Designing a minibinder against Cmr5

How can a helical protein grip a stretch of beta strands where oily side chains, exposed backbone and a charged arginine lie close together? That is the problem posed by this site on Cmr5, a CRISPR type III-B/RAMP module-associated protein from the DPANN group. All structures and outcomes here are computed, not measured.

The target, possibly one domain of the full protein: MATSQEVKSHPKVEECFKEAKNKLNSASHLLTITYPLVQDQKMFSRVLELLSESLVAGVNAALFYAHYSESLPLLKKFDLDYPNFVKKKEEYGLSMEEIKAIGEIMFIAKKLKEASMEFPRQDSLVILSETLETEQIDEKRLRSFLSITNRVLSKIRAKIEV

The starting binder, 69 residues long: GEEEKERARRTYLKQKAALKIAIKELKDLVAYMENGGPGTEAEIQKLKELISIAQDAVAYLDRLIAELN

The two are predicted to dock like this:
């Protein structure tokens, strides 16, 4: 069994956290610096994708950490591994609202990739499927997602570093 | 290039045609519900909002097609 220090510094865990933080920082810059200057709604879709990727990387860091520290099964297929992360939510200090938000962000990002069409409507980006399922994303919603993503990653990092 | 523009135009026109068919089907459903079919007023209003969104999507596609010319 690896020591606590070796698990905390394992290359895969650190790789995932670095990726998660880089994606979060990119999303933050696009939403809070670039978008106010350019006013291009295409940025909303990219911000959402980056937040989803950031959360996936952060969850993977937690899953790798649990795999190395307590032999948690890791199939390296996110959809199959994600339930094990959710079962551990209290160990990370994550609220039900935060878990729901992770799922929501990833779901909307998936709908964006599968969308038939995206278009600006008023102050929102509308995502429209071939069956007319809709999602609407505005700056306020994305700022809420950004804040939640930052809190989730901080909570995961704090648990692993303890 | 011109080939990329032609592919985009065909894609936008196909999307527009599909949206127009869906809009007609939704309008027919709303008419059915308003003329004694089953449905609540809340459900009717939800469908009318969807029609409005789809109509705005058609208008957006028209602008994209015009920009290709």
């Amino acid at each position: 069994m690896a020591t606590s220090q070796e698990v905390k510094s394992h290359p895969k865990v650190e790789e995932c956290f670095k990726e998660a933080k880089n994606k979060l920082n990119s999303a933050s810059h696009l939403l809070t610096i670039t978008y106010p200057l350019v006013q291009d709604q295409k940025m909303f879709s990219r911000v959402l994708e980056l937040l989803s990727e950031s959360l996936v990387a952060g969850v993977n860091a937690a899953l790798f950490y649990a795999h190395y520290s307590e032999s948690l099964p890791l199939l390296k297929k996110f959809d199959l591994d994600y339930p094990n992360f959710v079962k551990k939510k209290e160990e990370y200090g994550l609220s039900m609202e935060e878990i729901k938000a992770i799922g929501e962000i990833m779901f909307i990002a998936k709908k964006l990739k599968e969308a038939s069409m995206e278009f600006p409507r008023q102050d929102s980006l509308v995502i429209l499927s071939e069956t007319l399922e809709t999602e609407q994303i505005d700056e306020k919603r994305l700022r809420s997602f950004l804040s939640i993503t930052n809190r989730v990653l901080s909570k995961i990092r704090a648990k692993i570093e303890v | 290039g011109e080939e990329e523009k032609e592919r985009a135009r065909r894609t936008y026109l196909k999307q527009k045609a599909a949206l127009k068919i869906a809009i007609k089907e939704l309008k027919d459903l709303v008419a059915y519900m308003e003329n004694g079919g089953p449905g609540t007023e809340a459900e009717i209003q939800k469908l009318k909002e969807l029609i409005s969104i789809a109509q705005d999507a058609v208008a957006y596609l028209d602008r994209l097609i015009a920009e290709l010319n």

From the binder's first helix, Gln15 hydrogen-bonds to the backbone of target Ser116, and Ala22 rests against target Leu132. From its second helix, Glu49 and Asp56 form salt bridges with target Arg121, Ser52 hydrogen-bonds to it, and Ile53 and Asp56 lie against it. Binder Leu50 meets target Leu132, while binder Ala57, Tyr60 and Leu61 together cover target Met117, Phe119 and Pro120. Each trial changes the reference, meaning the best binder so far.

1. Does a variant with phenylalanine in place of Gln15, aspartate in place of Glu49 and isoleucine in place of Leu61 enhance binding? No, predicted binding is essentially unaltered, and the reference stays. Phe15 trades the backbone hydrogen bond for contact with target Met117, Ser129 and Glu130. The shorter Asp49 loses the salt bridge, while Ile61 still meets target Met117. Binder Ala18 and Leu26 gain packing against target Glu130 and Leu132, respectively, so added packing may offset the lost polar bonds.

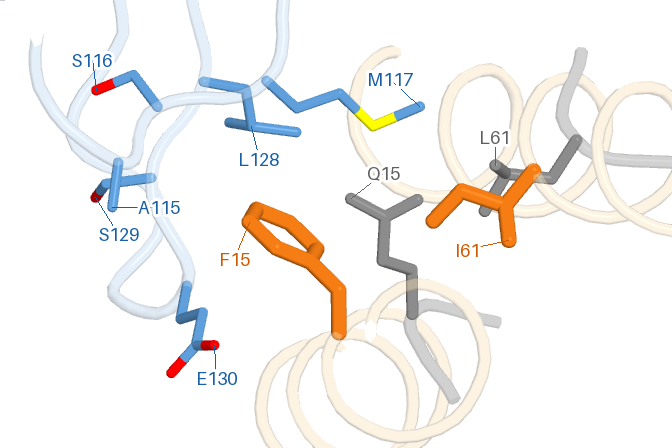
Phenylalanine in place of Gln15 and isoleucine in place of Leu61 near target Ser116, Met117 and Glu130, with old side chains gray, new ones orange and target residues blue. The close-ups each come from a single predicted structure, whose polar contacts are dashed; the discussion ignores those that don't recur across predictions.

2. Suppose there were threonine in place of Gln15, threonine in place of Leu26 and methionine in place of Ala57. Would this be a poorer binder? Yes, a poorer one by prediction, with no reliable bound arrangement. Ala57 sits against target Met117 and Phe119, where methionine may not fit, though shortening the hydrogen-bonding side chain at position 15 could also matter.

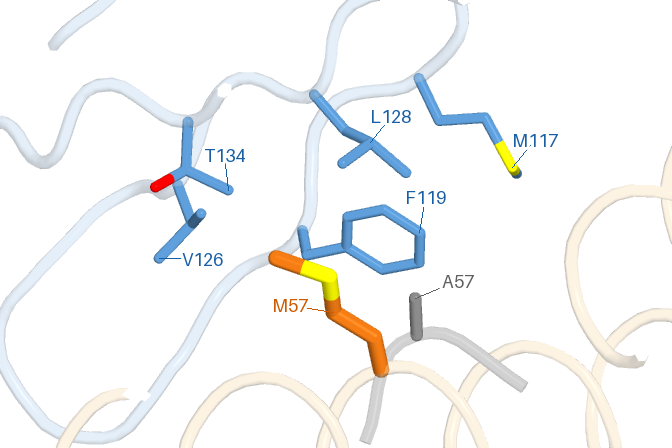
Methionine in place of Ala57, near target Met117, Phe119 and Leu128.

3. Do tyrosine in place of Ser52, glutamate in place of Ile53 and methionine in place of Tyr60 do anything to binding at all? Yes, they greatly weaken predicted binding, and the binder's placement becomes uncertain. Plausibly, target Arg121 is poorly served by losing both a small hydrogen-bonding partner and a hydrophobic support, while flexible methionine cannot match an aromatic ring over target Met117, Phe119 and Pro120.

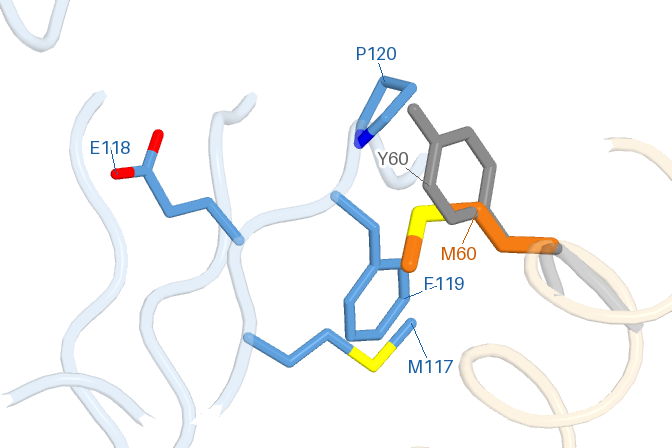
Methionine in place of Tyr60, laid onto the earlier design's pose beside target Met117, Phe119 and Pro120.

4. Might you tell me whether methionine in place of Gln15, phenylalanine in place of Leu26 and valine in place of Ala57 make a weaker binder? Yes, a far weaker one is predicted, and no trustworthy complex emerges. Methionine lacks the amide that glutamine offers target Ser116. The other changes add bulk beside target Leu132, Met117 and Phe119, so crowding is another possible cause.

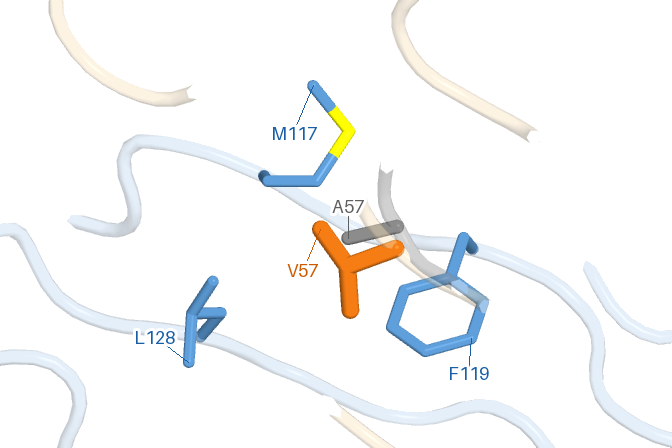
Valine in place of Ala57, near target Met117, Phe119 and Leu128.

5. How does a variant with asparagine in place of Glu49, phenylalanine in place of Ile53 and tyrosine in place of Asp56 compare with the reference? Its predicted affinity falls far short, and its position on the target is unresolved. Both carboxylates that pair with target Arg121 are gone, and the large incoming rings may also obstruct that arginine.

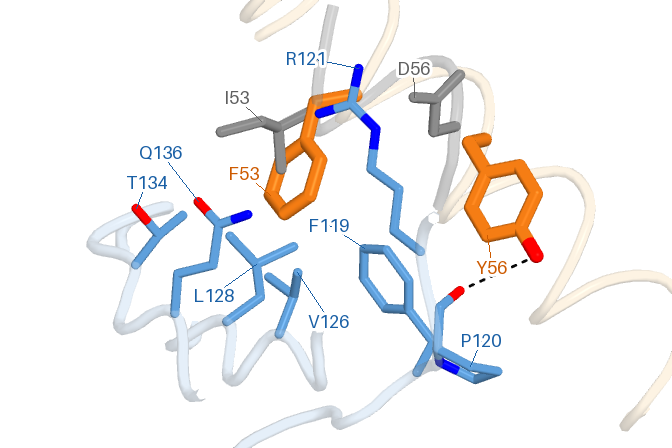
Phenylalanine in place of Ile53 and tyrosine in place of Asp56, near target Phe119, Pro120 and Arg121.

6. Could you tell me how binding shifts, if at all, with lysine in place of Gln15? Predicted binding shifts upward, and this variant becomes the reference. Lys15 hydrogen-bonds to the backbone of target Ser116, just as glutamine does. A charged amine on a flexible chain may suit a backbone carbonyl better, but the contacts alone do not explain the gain.

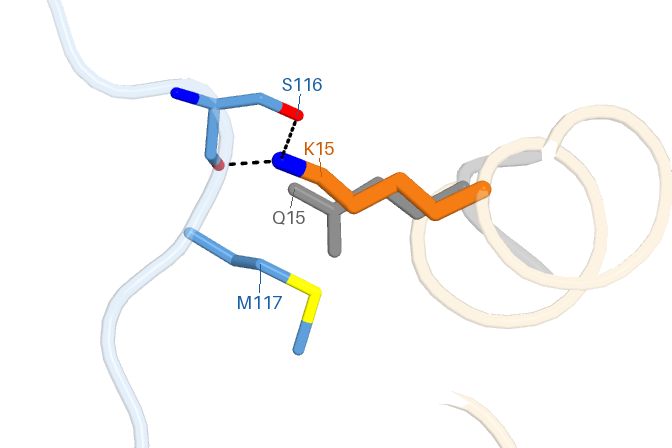
Lysine in place of Gln15, beside target Ser116 and Met117.

7. Does a variant with tyrosine in place of Leu26 and methionine in place of both Leu50 and Ile53 enhance binding? No, it reduces predicted binding. Tyr26 hydrogen-bonds to the backbone of target Thr131 and leans on target Leu132, the methionines keep their predecessors' partners, and binder Ala22, Ala54 and Asp56 gain packing. However, binder Glu49 and Ser52 lose their polar bonds to target Arg121, which may outweigh those additions.

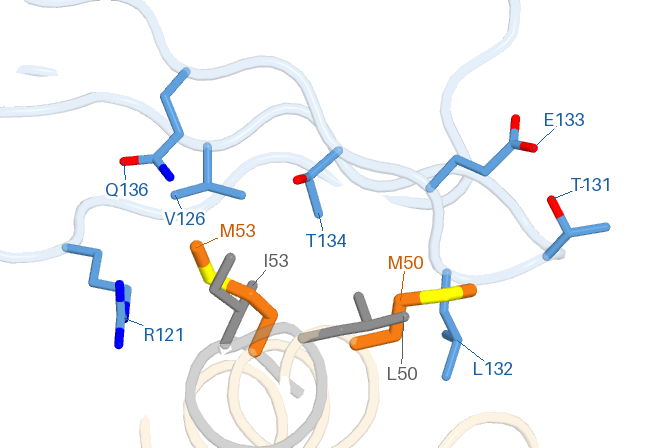
Methionine in place of both Ile53 and Leu50, near target Arg121, Leu132 and Thr134.

8. Suppose there were serine in place of Lys15, glutamine in place of Glu49 and glutamate in place of Ser52. Would the binder become poorer? Yes, it is predicted to. Short Ser15 loses the bond to target Ser116, neutral Gln49 loses the salt bridge, and Glu52 only grazes target Arg121. Binder Ala22 gains contact with target Leu132, but neither that nor the relocated negative charge appears to compensate.

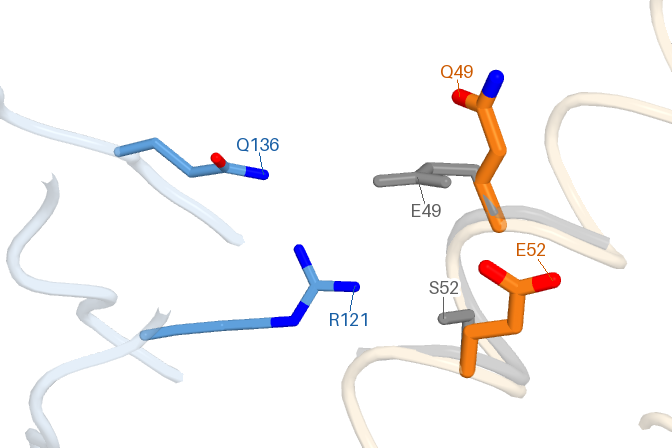
Glutamate in place of Ser52 and glutamine in place of Glu49, near target Arg121 and Gln136.

9. Do glycine in place of Ala22, alanine in place of Asp28 and valine in place of Ala54 affect binding at all? Yes, they strengthen predicted binding, and all enter the reference. Val54 now brushes target Leu132, which position 22 touches lightly before and after. Position 28 has no lasting contact either way, and binder Leu50 eases off target Leu132. Valine's extra hydrophobic reach may help, though this trial cannot separate the changes.

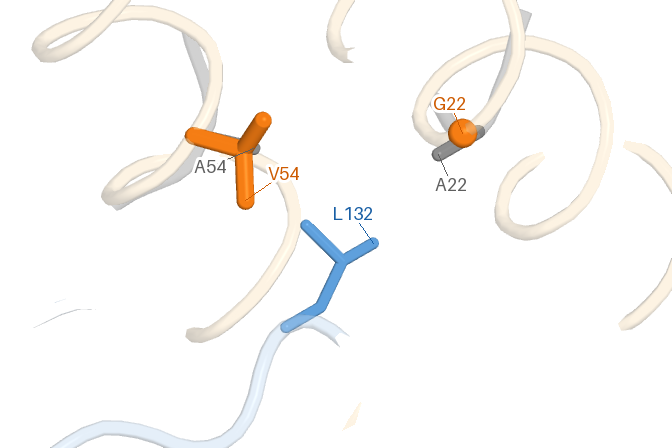
Glycine in place of Ala22 and valine in place of Ala54, beside target Leu132.

10. I was wondering, do arginine in place of Lys15, arginine in place of Glu49 and valine in place of Ile53 make a weaker binder? Yes, the modelled binding is weaker. Arg15 keeps the bond to target Ser116 and adds contact with target Met117, and Val53 still meets target Arg121. Arg49 loses the salt bridge and brings like charge near that arginine, a plausible source of the decline.

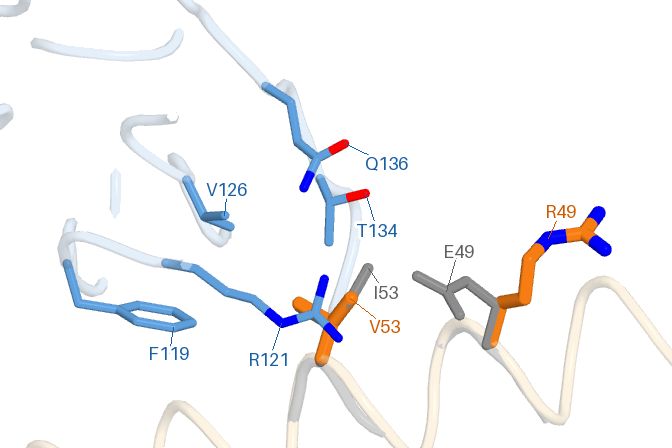
Valine in place of Ile53 and arginine in place of Glu49, near target Phe119, Arg121 and Gln136.

11. How does affinity compare with the reference given glutamine in place of Glu25, glutamine in place of Glu41 and glutamate in place of Gln45? The variant is predicted to outperform the reference, and so replaces it. None of these positions touches the target steadily before or after. The binder becomes a little less negative, but the contacts offer no explanation.

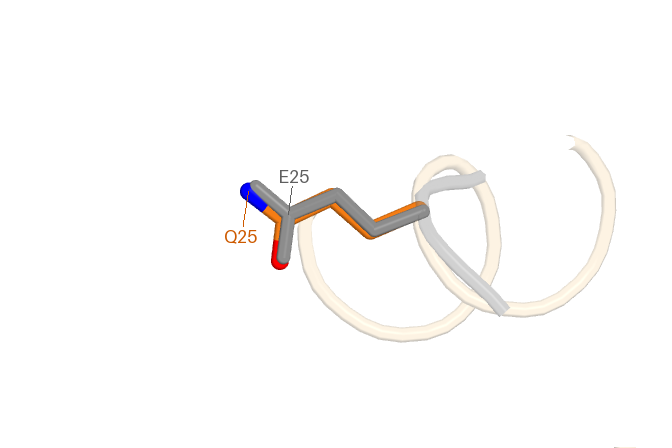
Glutamine in place of Glu25, with no target residue close enough to draw.

12. How does binding shift, if at all, with alanine in place of Val54? Computed binding shifts downward, so valine stays. This lone reversal removes the light touch on target Leu132. It isolates a contribution from Val54, probably because the larger hydrophobic side chain reaches a leucine that alanine cannot.

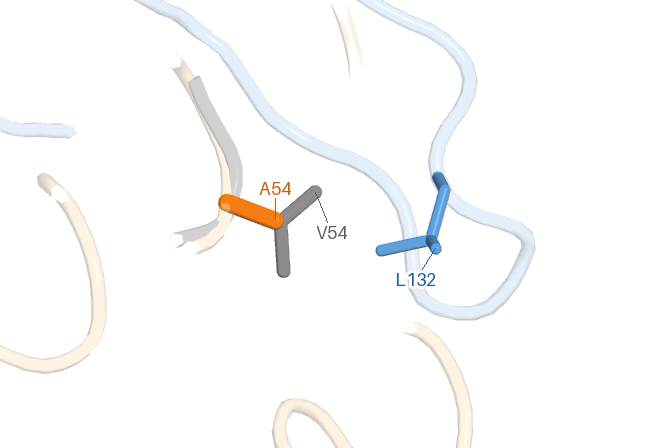
Alanine in place of Val54, beside target Leu132.

13. Does a variant with histidine in place of Glu49, alanine in place of Ile53 and phenylalanine in place of Tyr60 enhance binding? No, it sharply reduces predicted binding. His49 loses the salt bridge, and Ala53 still meets target Arg121 but has less surface to offer. Phe60 keeps target Phe119 and Pro120 while losing target Met117. These losses may add up, and none can be blamed alone.

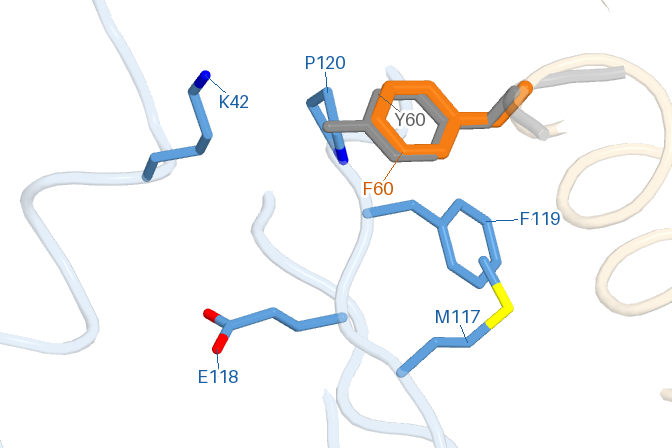
Phenylalanine in place of Tyr60, near target Lys42, Met117, Phe119 and Pro120.

14. Suppose there were methionine in place of Leu50, leucine in place of Asp56 and isoleucine in place of Ala57. Would this be a poorer binder? Yes, a much poorer one is predicted, with no dependable placement. Leu50 only skims target Leu132 and Thr134, so the likelier causes are removing the Asp56 charge beside target Arg121 and forcing bulk against target Met117 and Phe119.

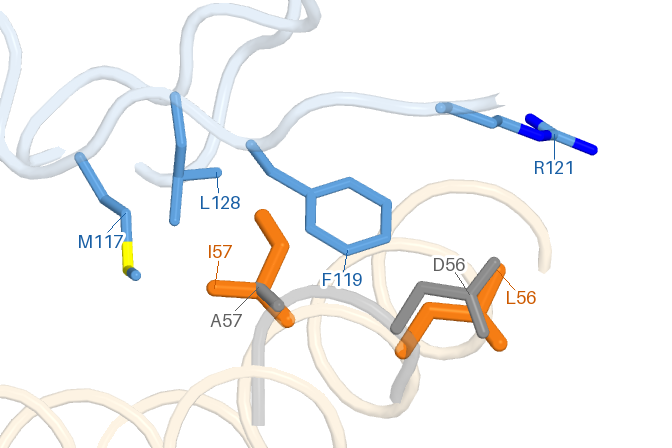
Isoleucine in place of Ala57 and leucine in place of Asp56, near target Met117, Phe119 and Arg121.

15. Do arginine in place of Lys15, serine in place of Leu19 and valine in place of Glu49 do anything to binding? Yes, they weaken it severely in the prediction. Arg15 retains the backbone bond, but Val49 forfeits the salt bridge, and Ser19 loses leucine's light contacts with target Met117, Leu128 and Leu132. That hydrophobic cover may matter more than its lightness suggests.

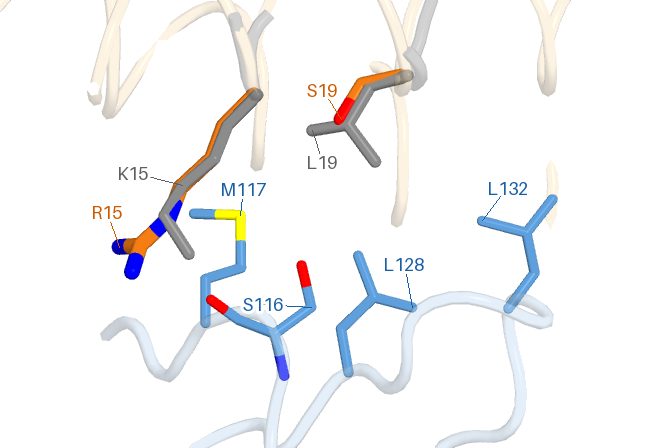
Arginine in place of Lys15 and serine in place of Leu19, near target Ser116, Met117, Leu128 and Leu132.

16. Might you tell me whether isoleucine in place of Met33 makes a weaker binder? Not weaker, just about equivalent by prediction, so the reference stands. Neither side chain at this first-helix position holds a contact with the target, which fits a neutral result.

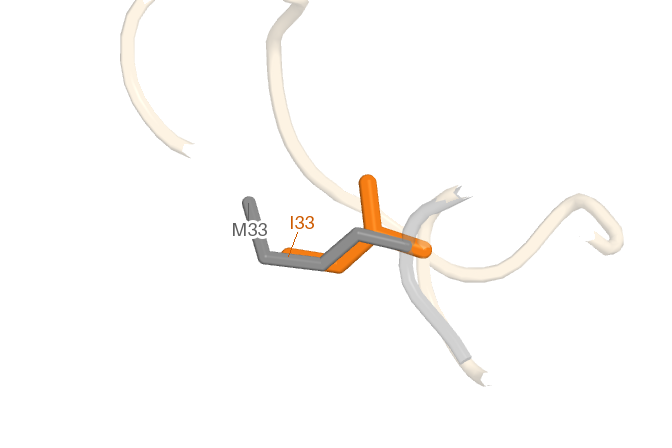
Isoleucine in place of Met33, with no target residue close enough to draw.

17. How does a variant with aspartate in place of Thr11, arginine in place of Lys14 and isoleucine in place of Met33 compare in affinity? It is predicted to match the reference closely, and is not carried forward. These first-helix positions make no steady target contact in either version, which probably leaves their chemistry little influence.

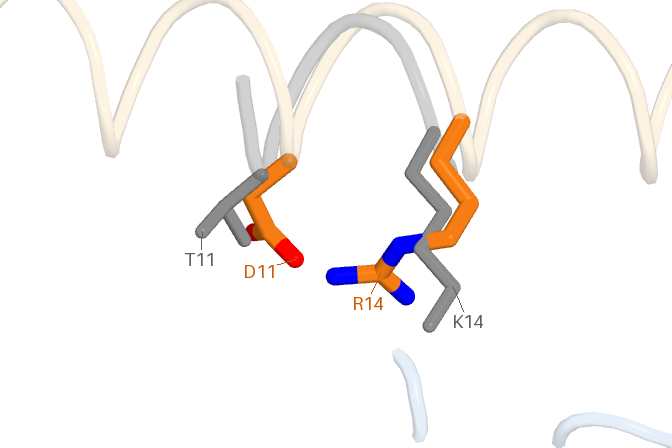
Aspartate in place of Thr11 and arginine in place of Lys14, with no target residue close enough to draw.

The best design is the one from trial 11, predicted to bind far better than the start. It carries Lys15, Gly22, Gln25, Ala28, Gln41, Glu45 and Val54.

Its sequence: GEEEKERARRTYLKKKAALKIGIKQLKALVAYMENGGPGTQAEIEKLKELISIVQDAVAYLDRLIAELN

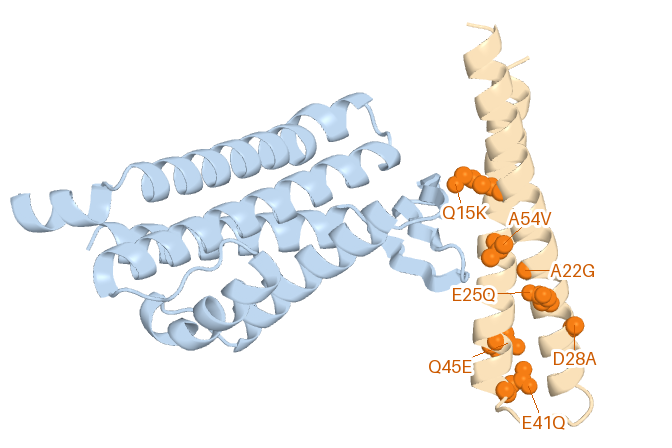
The whole final complex, with the target pale blue, the binder pale orange and side chains that differ from the start as orange spheres.

What does this target want from a binder? The predictions favor surrounding target Arg121 with carboxylates from binder Glu49 and Asp56, a small hydroxyl from Ser52 and hydrophobic support from Ile53. Over target Met117, Phe119 and Pro120, they favor the binder's small Ala57, aromatic Tyr60 and aliphatic Leu61. These preferences are inferred from contacts and grouped changes. Single changes give firmer support to binder Lys15 over glutamine at the backbone of target Ser116, and to binder Val54 over alanine beside target Leu132.

The predictions disfavor combinations that enlarge binder position 57, replace Ile53 or Tyr60, or remove the negative charge at 49 or 56. Extra packing brings no predicted gain in the trials where it comes with lost polar bonds to target Arg121.